# A nanobody against a Devosia gene transfer agent protein

This site poses a problem of mixed chemistry. Its helices carry hydrophobic side chains among polar and charged ones, with a strand and an acidic loop nearby, and covering such a surface means displacing water from groups that need hydrogen-bond partners. The target is a gene transfer agent family protein from Devosia, and the binder is a nanobody (VHH).

Target sequence: MHNAFFGDRERDFSLTPHLIPELEKLTGKEIAAIIEGTRRMGYAEMVHAVRLGLIGAGAHPQEAAELVQTYVEAHPLGELHLLALNILTDLWTGTSEGVTDEVAA

Starting binder: QVQLVESGGGLVQAGGSLRLSCAASGRLPLNYVVGWFRQAPGKEREFVAAILLLWDVAYYADSVKGRFTISRDNAKNTVYLQMNSLKPEDTAVYYCAAGRLSLTVTREEEYSYWGQGTQVTVSS

Every structure and outcome here comes from computation, and none from experiment. Numbering is sequential along each chain and follows no antibody scheme. Each mutant is made from the best binder so far, called the reference, and compared with it. Substitutions are always in the binder.

## The three binding loops

Q: Binder L54 lies in CDR2, and its contacts are unknown because the starting design cannot be placed reliably on the target. Is the binder predicted to bind better with L54K?

A: No, worse. The mutant has no reliable placement either, so contacts cannot explain the cost of trading leucine for a positive charge. The starting design remains the reference.

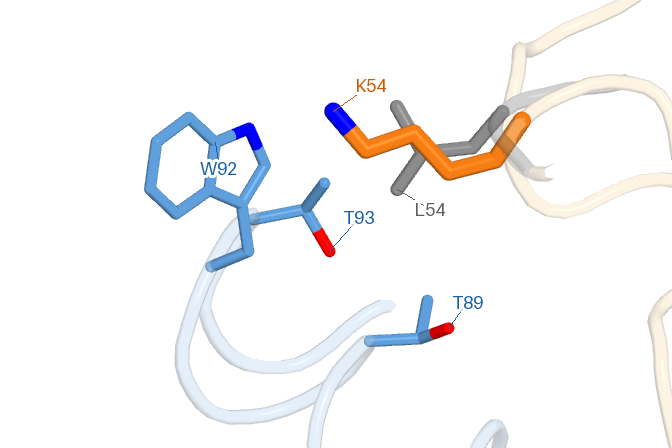
L54K with target T89, W92 and T93, showing the old side chain in gray, the new one in orange and target residues in blue. Only one of the repeated predictions is pictured each time, with dashes for its possible hydrogen bonds; the description keeps to bonds found in a majority of the models.

Q: Binder R100, in CDR3, likewise has no known partners. After R100Q, is the binder expected to bind more or less avidly?

A: Apparently neither; predicted binding looks unchanged. The placement stays uncertain, and removing this charge brings no evident gain, so R100 is kept.

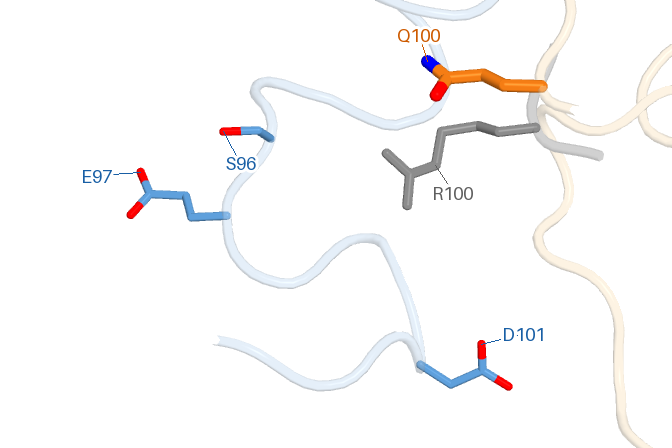
R100Q with target S96, E97 and D101.

Q: Binder L30 sits in CDR1, also without defined contacts. How would modelled binding shift if the binder took on L30R?

A: It would probably strengthen. The binder now has a credible placement, with R30 grazing target T93. So light a touch hardly explains the gain, though arginine may suit a partly exposed position better than leucine. This mutant becomes the reference.

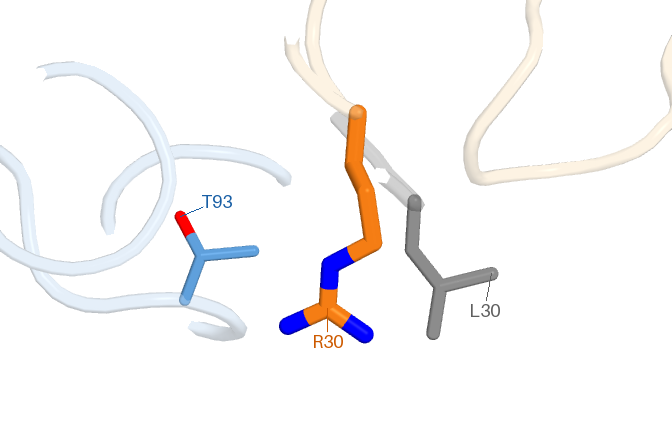
L30R with target T93.

Q: Binder L103, in CDR3, only brushes target F5, E79 and L82. Is the binder predicted to bind better with L103N?

A: Yes, far better. Binder N103 hydrogen-bonds to target H2 and the backbone of N3, and rests against A4. The binder repositions, and its W55 loses a hydrogen bond to the backbone of target L85. The likely advantage is that an amide can pair with polar groups on the target strand, which leucine cannot do. The reference now carries L30R/L103N.

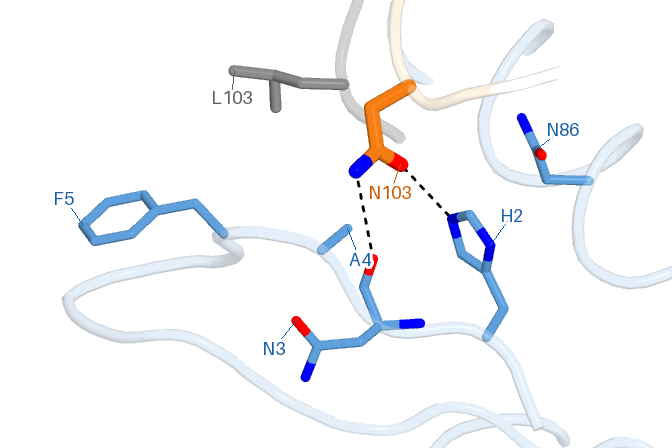
L103N with target H2, N3, A4, F5 and N86.

## CDR2 and the target helix

Q: In this reference, binder L54 lies against target T89 and W92. After L54E, is the binder expected to bind more or less avidly?

A: Far less avidly, the prediction suggests. Glutamate keeps target T89 but loses W92, and the binder shifts. Binder W55, V57 and Y59 lose their packing against target T89, R39 and L82, respectively. Binder R30 and L52 settle against target T93 and L82, and the binder's L101 backbone hydrogen-bonds to target N86, without making up the loss. A charge probably fits poorly beside the tryptophan ring, which would also agree with L54K.

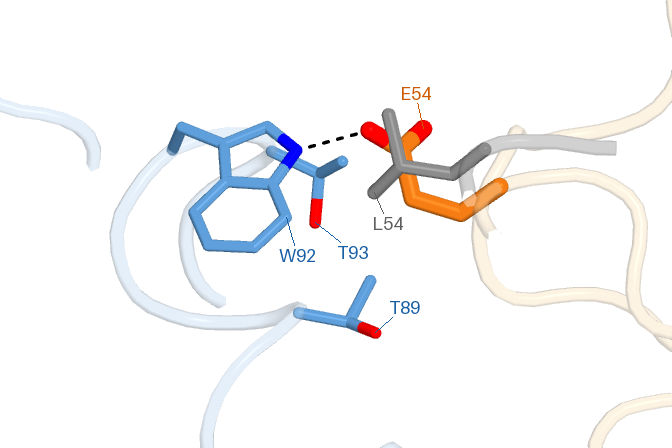
L54E with target T89, W92 and T93.

Q: How would modelled binding shift with L54F, which replaces the same leucine beside target T89 and W92 with an aromatic residue?

A: It would likely weaken a great deal. Phenylalanine contacts target W92 but loses T89, while binder L52, W55 and V57 lose packing against target L85, T89 and R39, respectively. Hydrophobicity alone seems insufficient: a broad, rigid ring may not fit where branched leucine does. L54 stays.

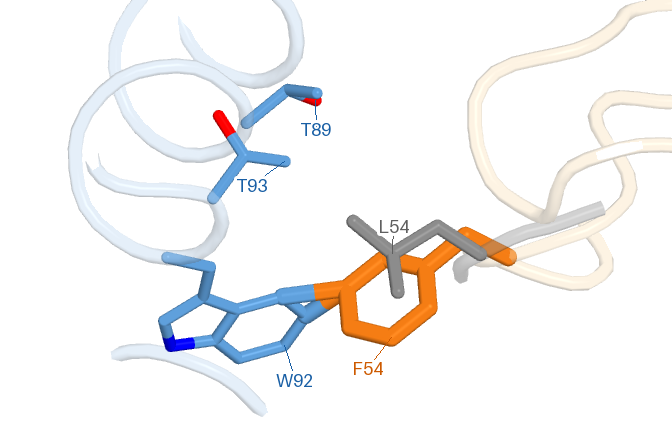
L54F with target T89, W92 and T93.

## CDR3 and CDR1

Q: Binder S102, in CDR3, hydrogen-bonds through its backbone to target N86. Is the binder predicted to bind better with S102L?

A: No, worse. The backbone bond survives, binder L52 gains contact with target L82, and binder W55 hydrogen-bonds to the backbone of target L85. These gains do not explain the decline. Possibly the loop prefers a small or polar side chain here.

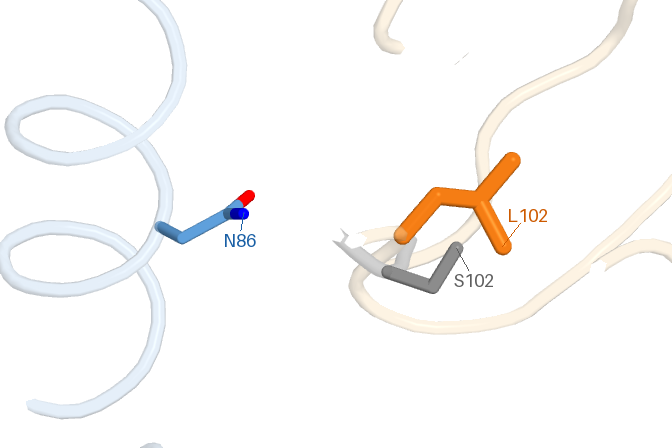
S102L with target N86.

Q: Binder Y113, at the end of CDR3, has no lasting contact with the target. After Y113R, is the binder expected to bind more or less avidly?

A: Apparently neither; computed binding is about the same. Arginine finds no stable partner either, which may be why so different a side chain matters so little. The reference keeps Y113.

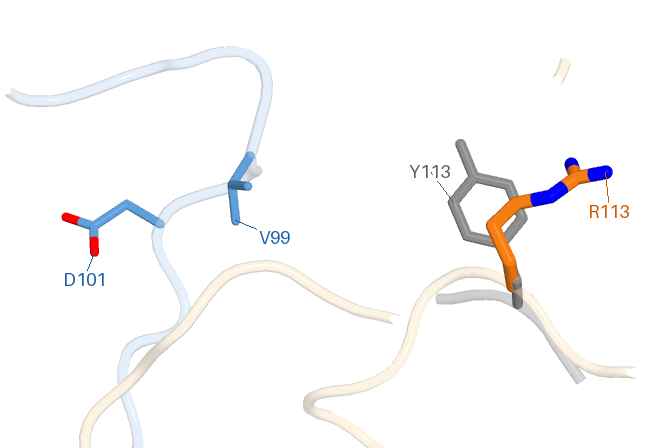
Y113R with target V99 and D101.

Q: Binder Y32, in CDR1, also makes no consistent target contact. How would modelled binding shift if the binder took on Y32M?

A: It would likely weaken. Methionine does not engage the target either, so interface contacts offer no explanation. Tyrosine may help support the binder's own loops.

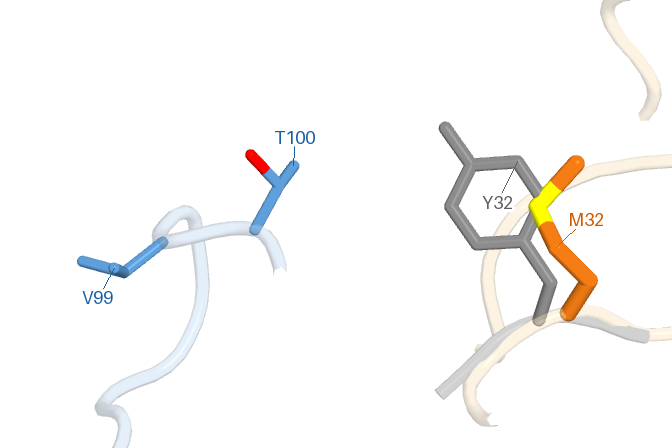
Y32M with target V99 and T100.

Q: Y32L gives the same noncontacting position a branched hydrophobic side chain. Is the binder predicted to bind better with it?

A: No, worse. Leucine likewise has no steady target partner. If tyrosine has a structural role, an aliphatic side chain apparently cannot fill it.

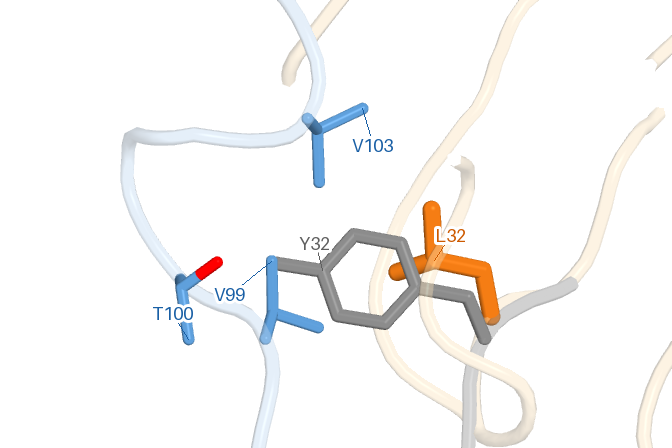
Y32L with target V99, T100 and V103.

Q: Binder R27, in CDR1, lightly touches target E102. After R27Y, is the binder expected to bind more or less avidly?

A: Neither, it seems; predicted binding holds level. Tyrosine loses that touch, suggesting that these opposite charges contribute little in this reference. The substitution is not carried forward.

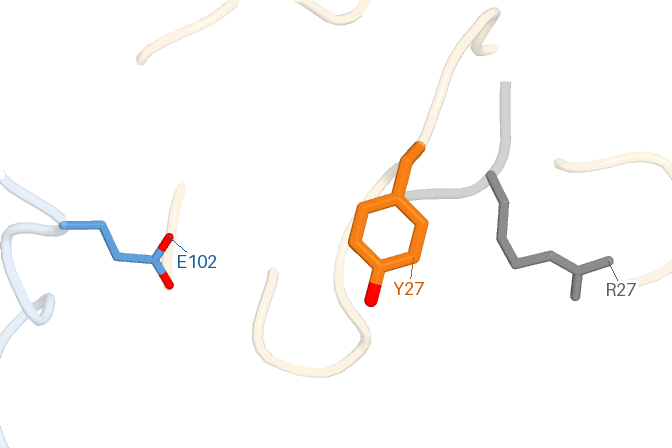
R27Y with target E102.

Q: How would modelled binding shift with S102I, at the CDR3 serine whose backbone hydrogen-bonds to target N86?

A: It would probably weaken. The bond persists and the same extra contacts appear as with S102L, but the binder moves and its L101 loses packing against target N86 and T89. Both bulky hydrophobic replacements fare worse than serine, so the side chain may influence how the loop sits even though the backbone makes the contact.

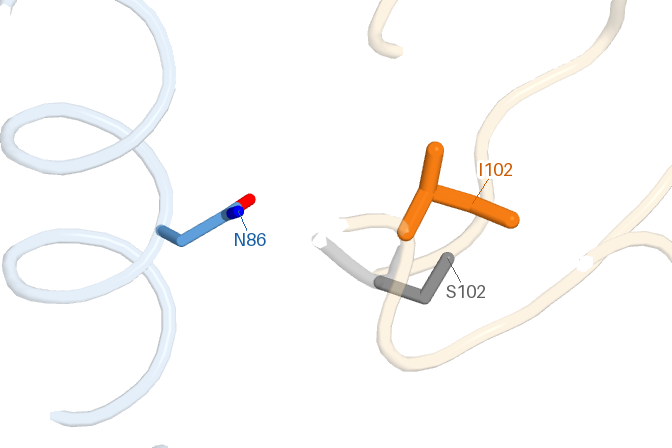
S102I with target N86.

## CDR2 and the other loops

Q: Binder D56, in CDR2, makes only glancing contact with target R39. Is the binder predicted to bind better with D56F?

A: No, worse. Phenylalanine still grazes target R39, and binder R30 gains a salt bridge and a backbone hydrogen bond with target E97. The contacts do not account for the result. One possibility is that aspartate's charge complements the target arginine even without a close pairing.

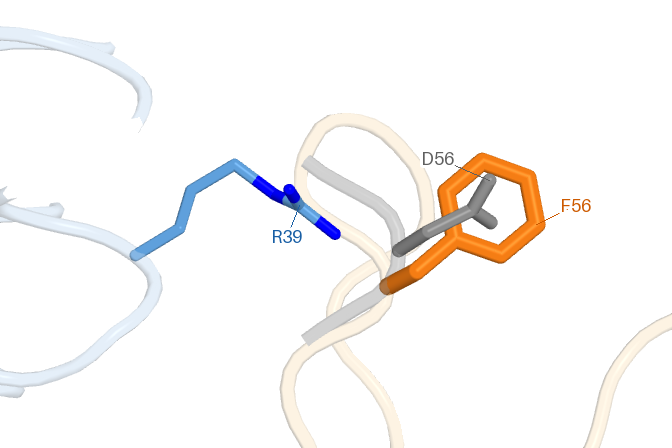
D56F with target R39.

Q: Binder P29, in CDR1, has no persistent partner on the target. After P29E, is the binder expected to bind more or less avidly?

A: Apparently neither; the prediction hardly moves. Glutamate makes no lasting contact, and proline's rigidity seems dispensable here. With nothing gained, P29 stays.

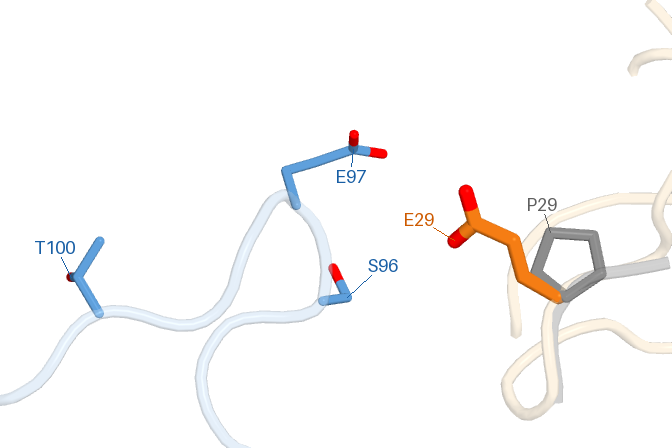
P29E with target S96, E97 and T100.

Q: Binder G26, in CDR1, skims target V103 and A104. How would modelled binding shift if the binder took on G26N?

A: It would probably not shift. Asparagine loses those faint contacts near the end of the target chain, which suggests they add little. The reference is unchanged.

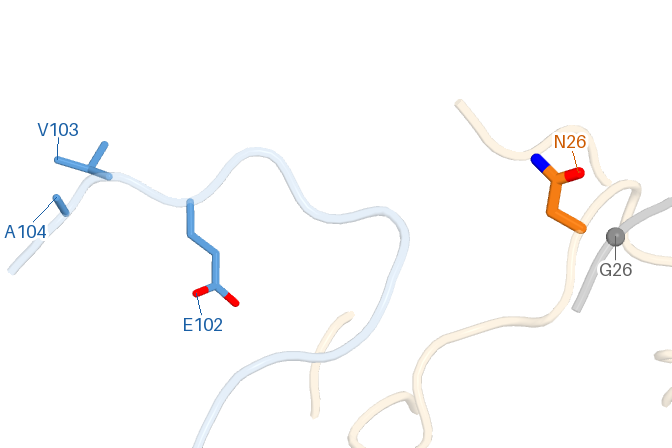
G26N with target E102, V103 and A104.

Q: Binder V57, in CDR2, nestles against target R39, H81 and L85. Is the binder predicted to bind better with V57P?

A: No, far worse. Proline retains only target L85, and binder W55 loses its hydrogen bond to target T89. Proline restricts the backbone and lacks an amide hydrogen, so it may distort the loop as well as cover less of the target.

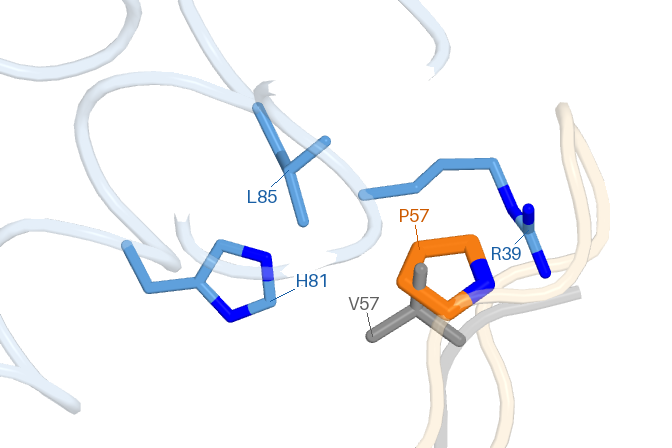
V57P with target R39, H81 and L85.

Q: Y32Q puts a polar amide in place of the CDR1 tyrosine, which has no stable target contact. Is the binder then expected to bind more or less avidly?

A: Less avidly, by prediction. Glutamine finds no lasting partner, and binder W55 loses packing against target T89. Hydrophobic and polar replacements alike fall short, so the tyrosine ring may act indirectly by shaping the binding loops.

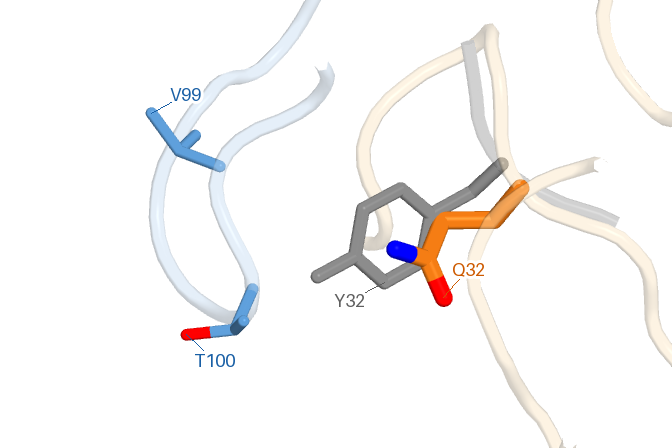
Y32Q with target V99 and T100.

Q: How would modelled binding shift with V57L, at the CDR2 valine that contacts target R39, H81 and L85?

A: It would probably strengthen. Leucine lies against target R39 and L85, giving up H81. Binder L54 now reaches target T93, and the binder's D56 backbone hydrogen-bonds to target R39. In exchange, binder L52 and W55 lose packing against target L85 and T89, and binder Y59 loses a hydrogen bond to target H81. The longer side chain may seat the loop better, without the constraint proline imposes. This mutant becomes the reference.

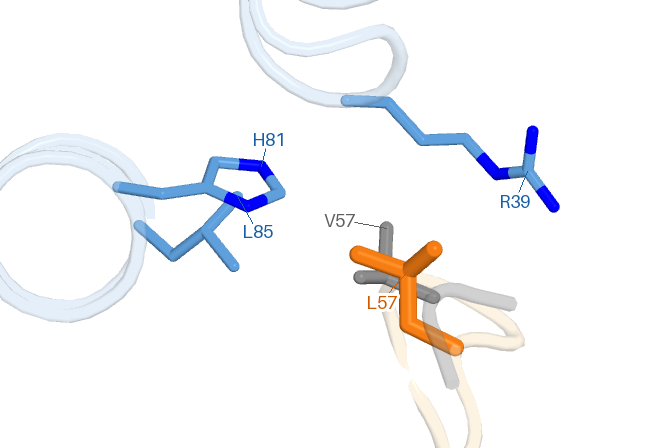
V57L with target R39, H81 and L85.

Q: Binder L101, in CDR3, rests on target N86 and T89. Is the binder predicted to bind better with L101H?

A: No, worse. Histidine keeps both contacts and adds hydrogen bonds to target N86 and D90, while binder L54 loses target T93. The new bonds may not repay the cost of stripping water from histidine and disturbing CDR2. L101 is retained.

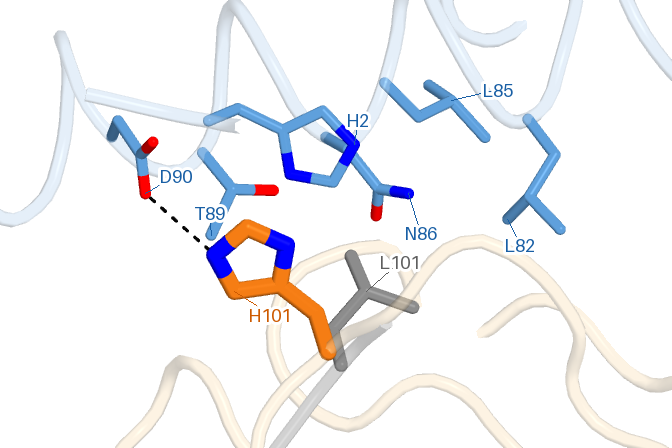
L101H with target H2, L82, L85, N86, T89 and D90.

## The whole interface

The best design carries L30R/V57L/L103N. It has a confidently modelled interface and is predicted to bind far better than the starting design.

Final binder: QVQLVESGGGLVQAGGSLRLSCAASGRLPRNYVVGWFRQAPGKEREFVAAILLLWDLAYYADSVKGRFTISRDNAKNTVYLQMNSLKPEDTAVYYCAAGRLSNTVTREEEYSYWGQGTQVTVSS

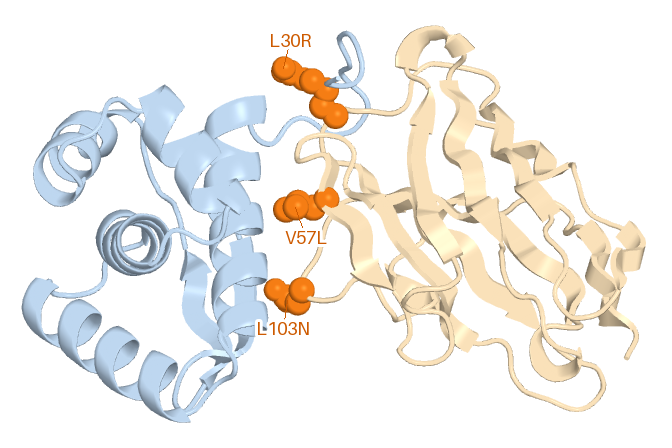
The whole final complex, with the target in pale blue, the binder in pale orange and the side chains that differ from the start as orange spheres.

Against the target's helices, the predictions favor a closely fitted, largely hydrophobic CDR2. Binder W55, itself never varied, contacts target I35, R39, L85, L88 and W92. It also hydrogen-bonds to target T89 and, through its backbone, to target R39. Leucine is the preferred residue among those tried on either side, at binder position 54 against target T89, W92 and T93, and at binder position 57 against target R39 and L85. Aspartate is favored over phenylalanine at binder position 56.

In CDR3, the predictions favor leucine at 101, a small polar serine at 102 with its backbone bonded to target N86, and asparagine at 103 to hydrogen-bond with the target strand at H2 and N3. In CDR1 they favor arginine over leucine at 30, and tyrosine at 32 despite its lack of direct contact. Binder positions 26, 27, 29, 100 and 113 each tolerate the substitution tried in an earlier reference, although binder R27 and P29 do lie against target E102 and T100 in the final model.

The predictions argue against a charge or a phenyl ring at binder position 54, proline at 57, histidine at 101 and hydrophobic bulk at 102. They favor preserving the fit of the CDR2 leucines and the hydrogen bonds of binder N103 over simply adding contacts.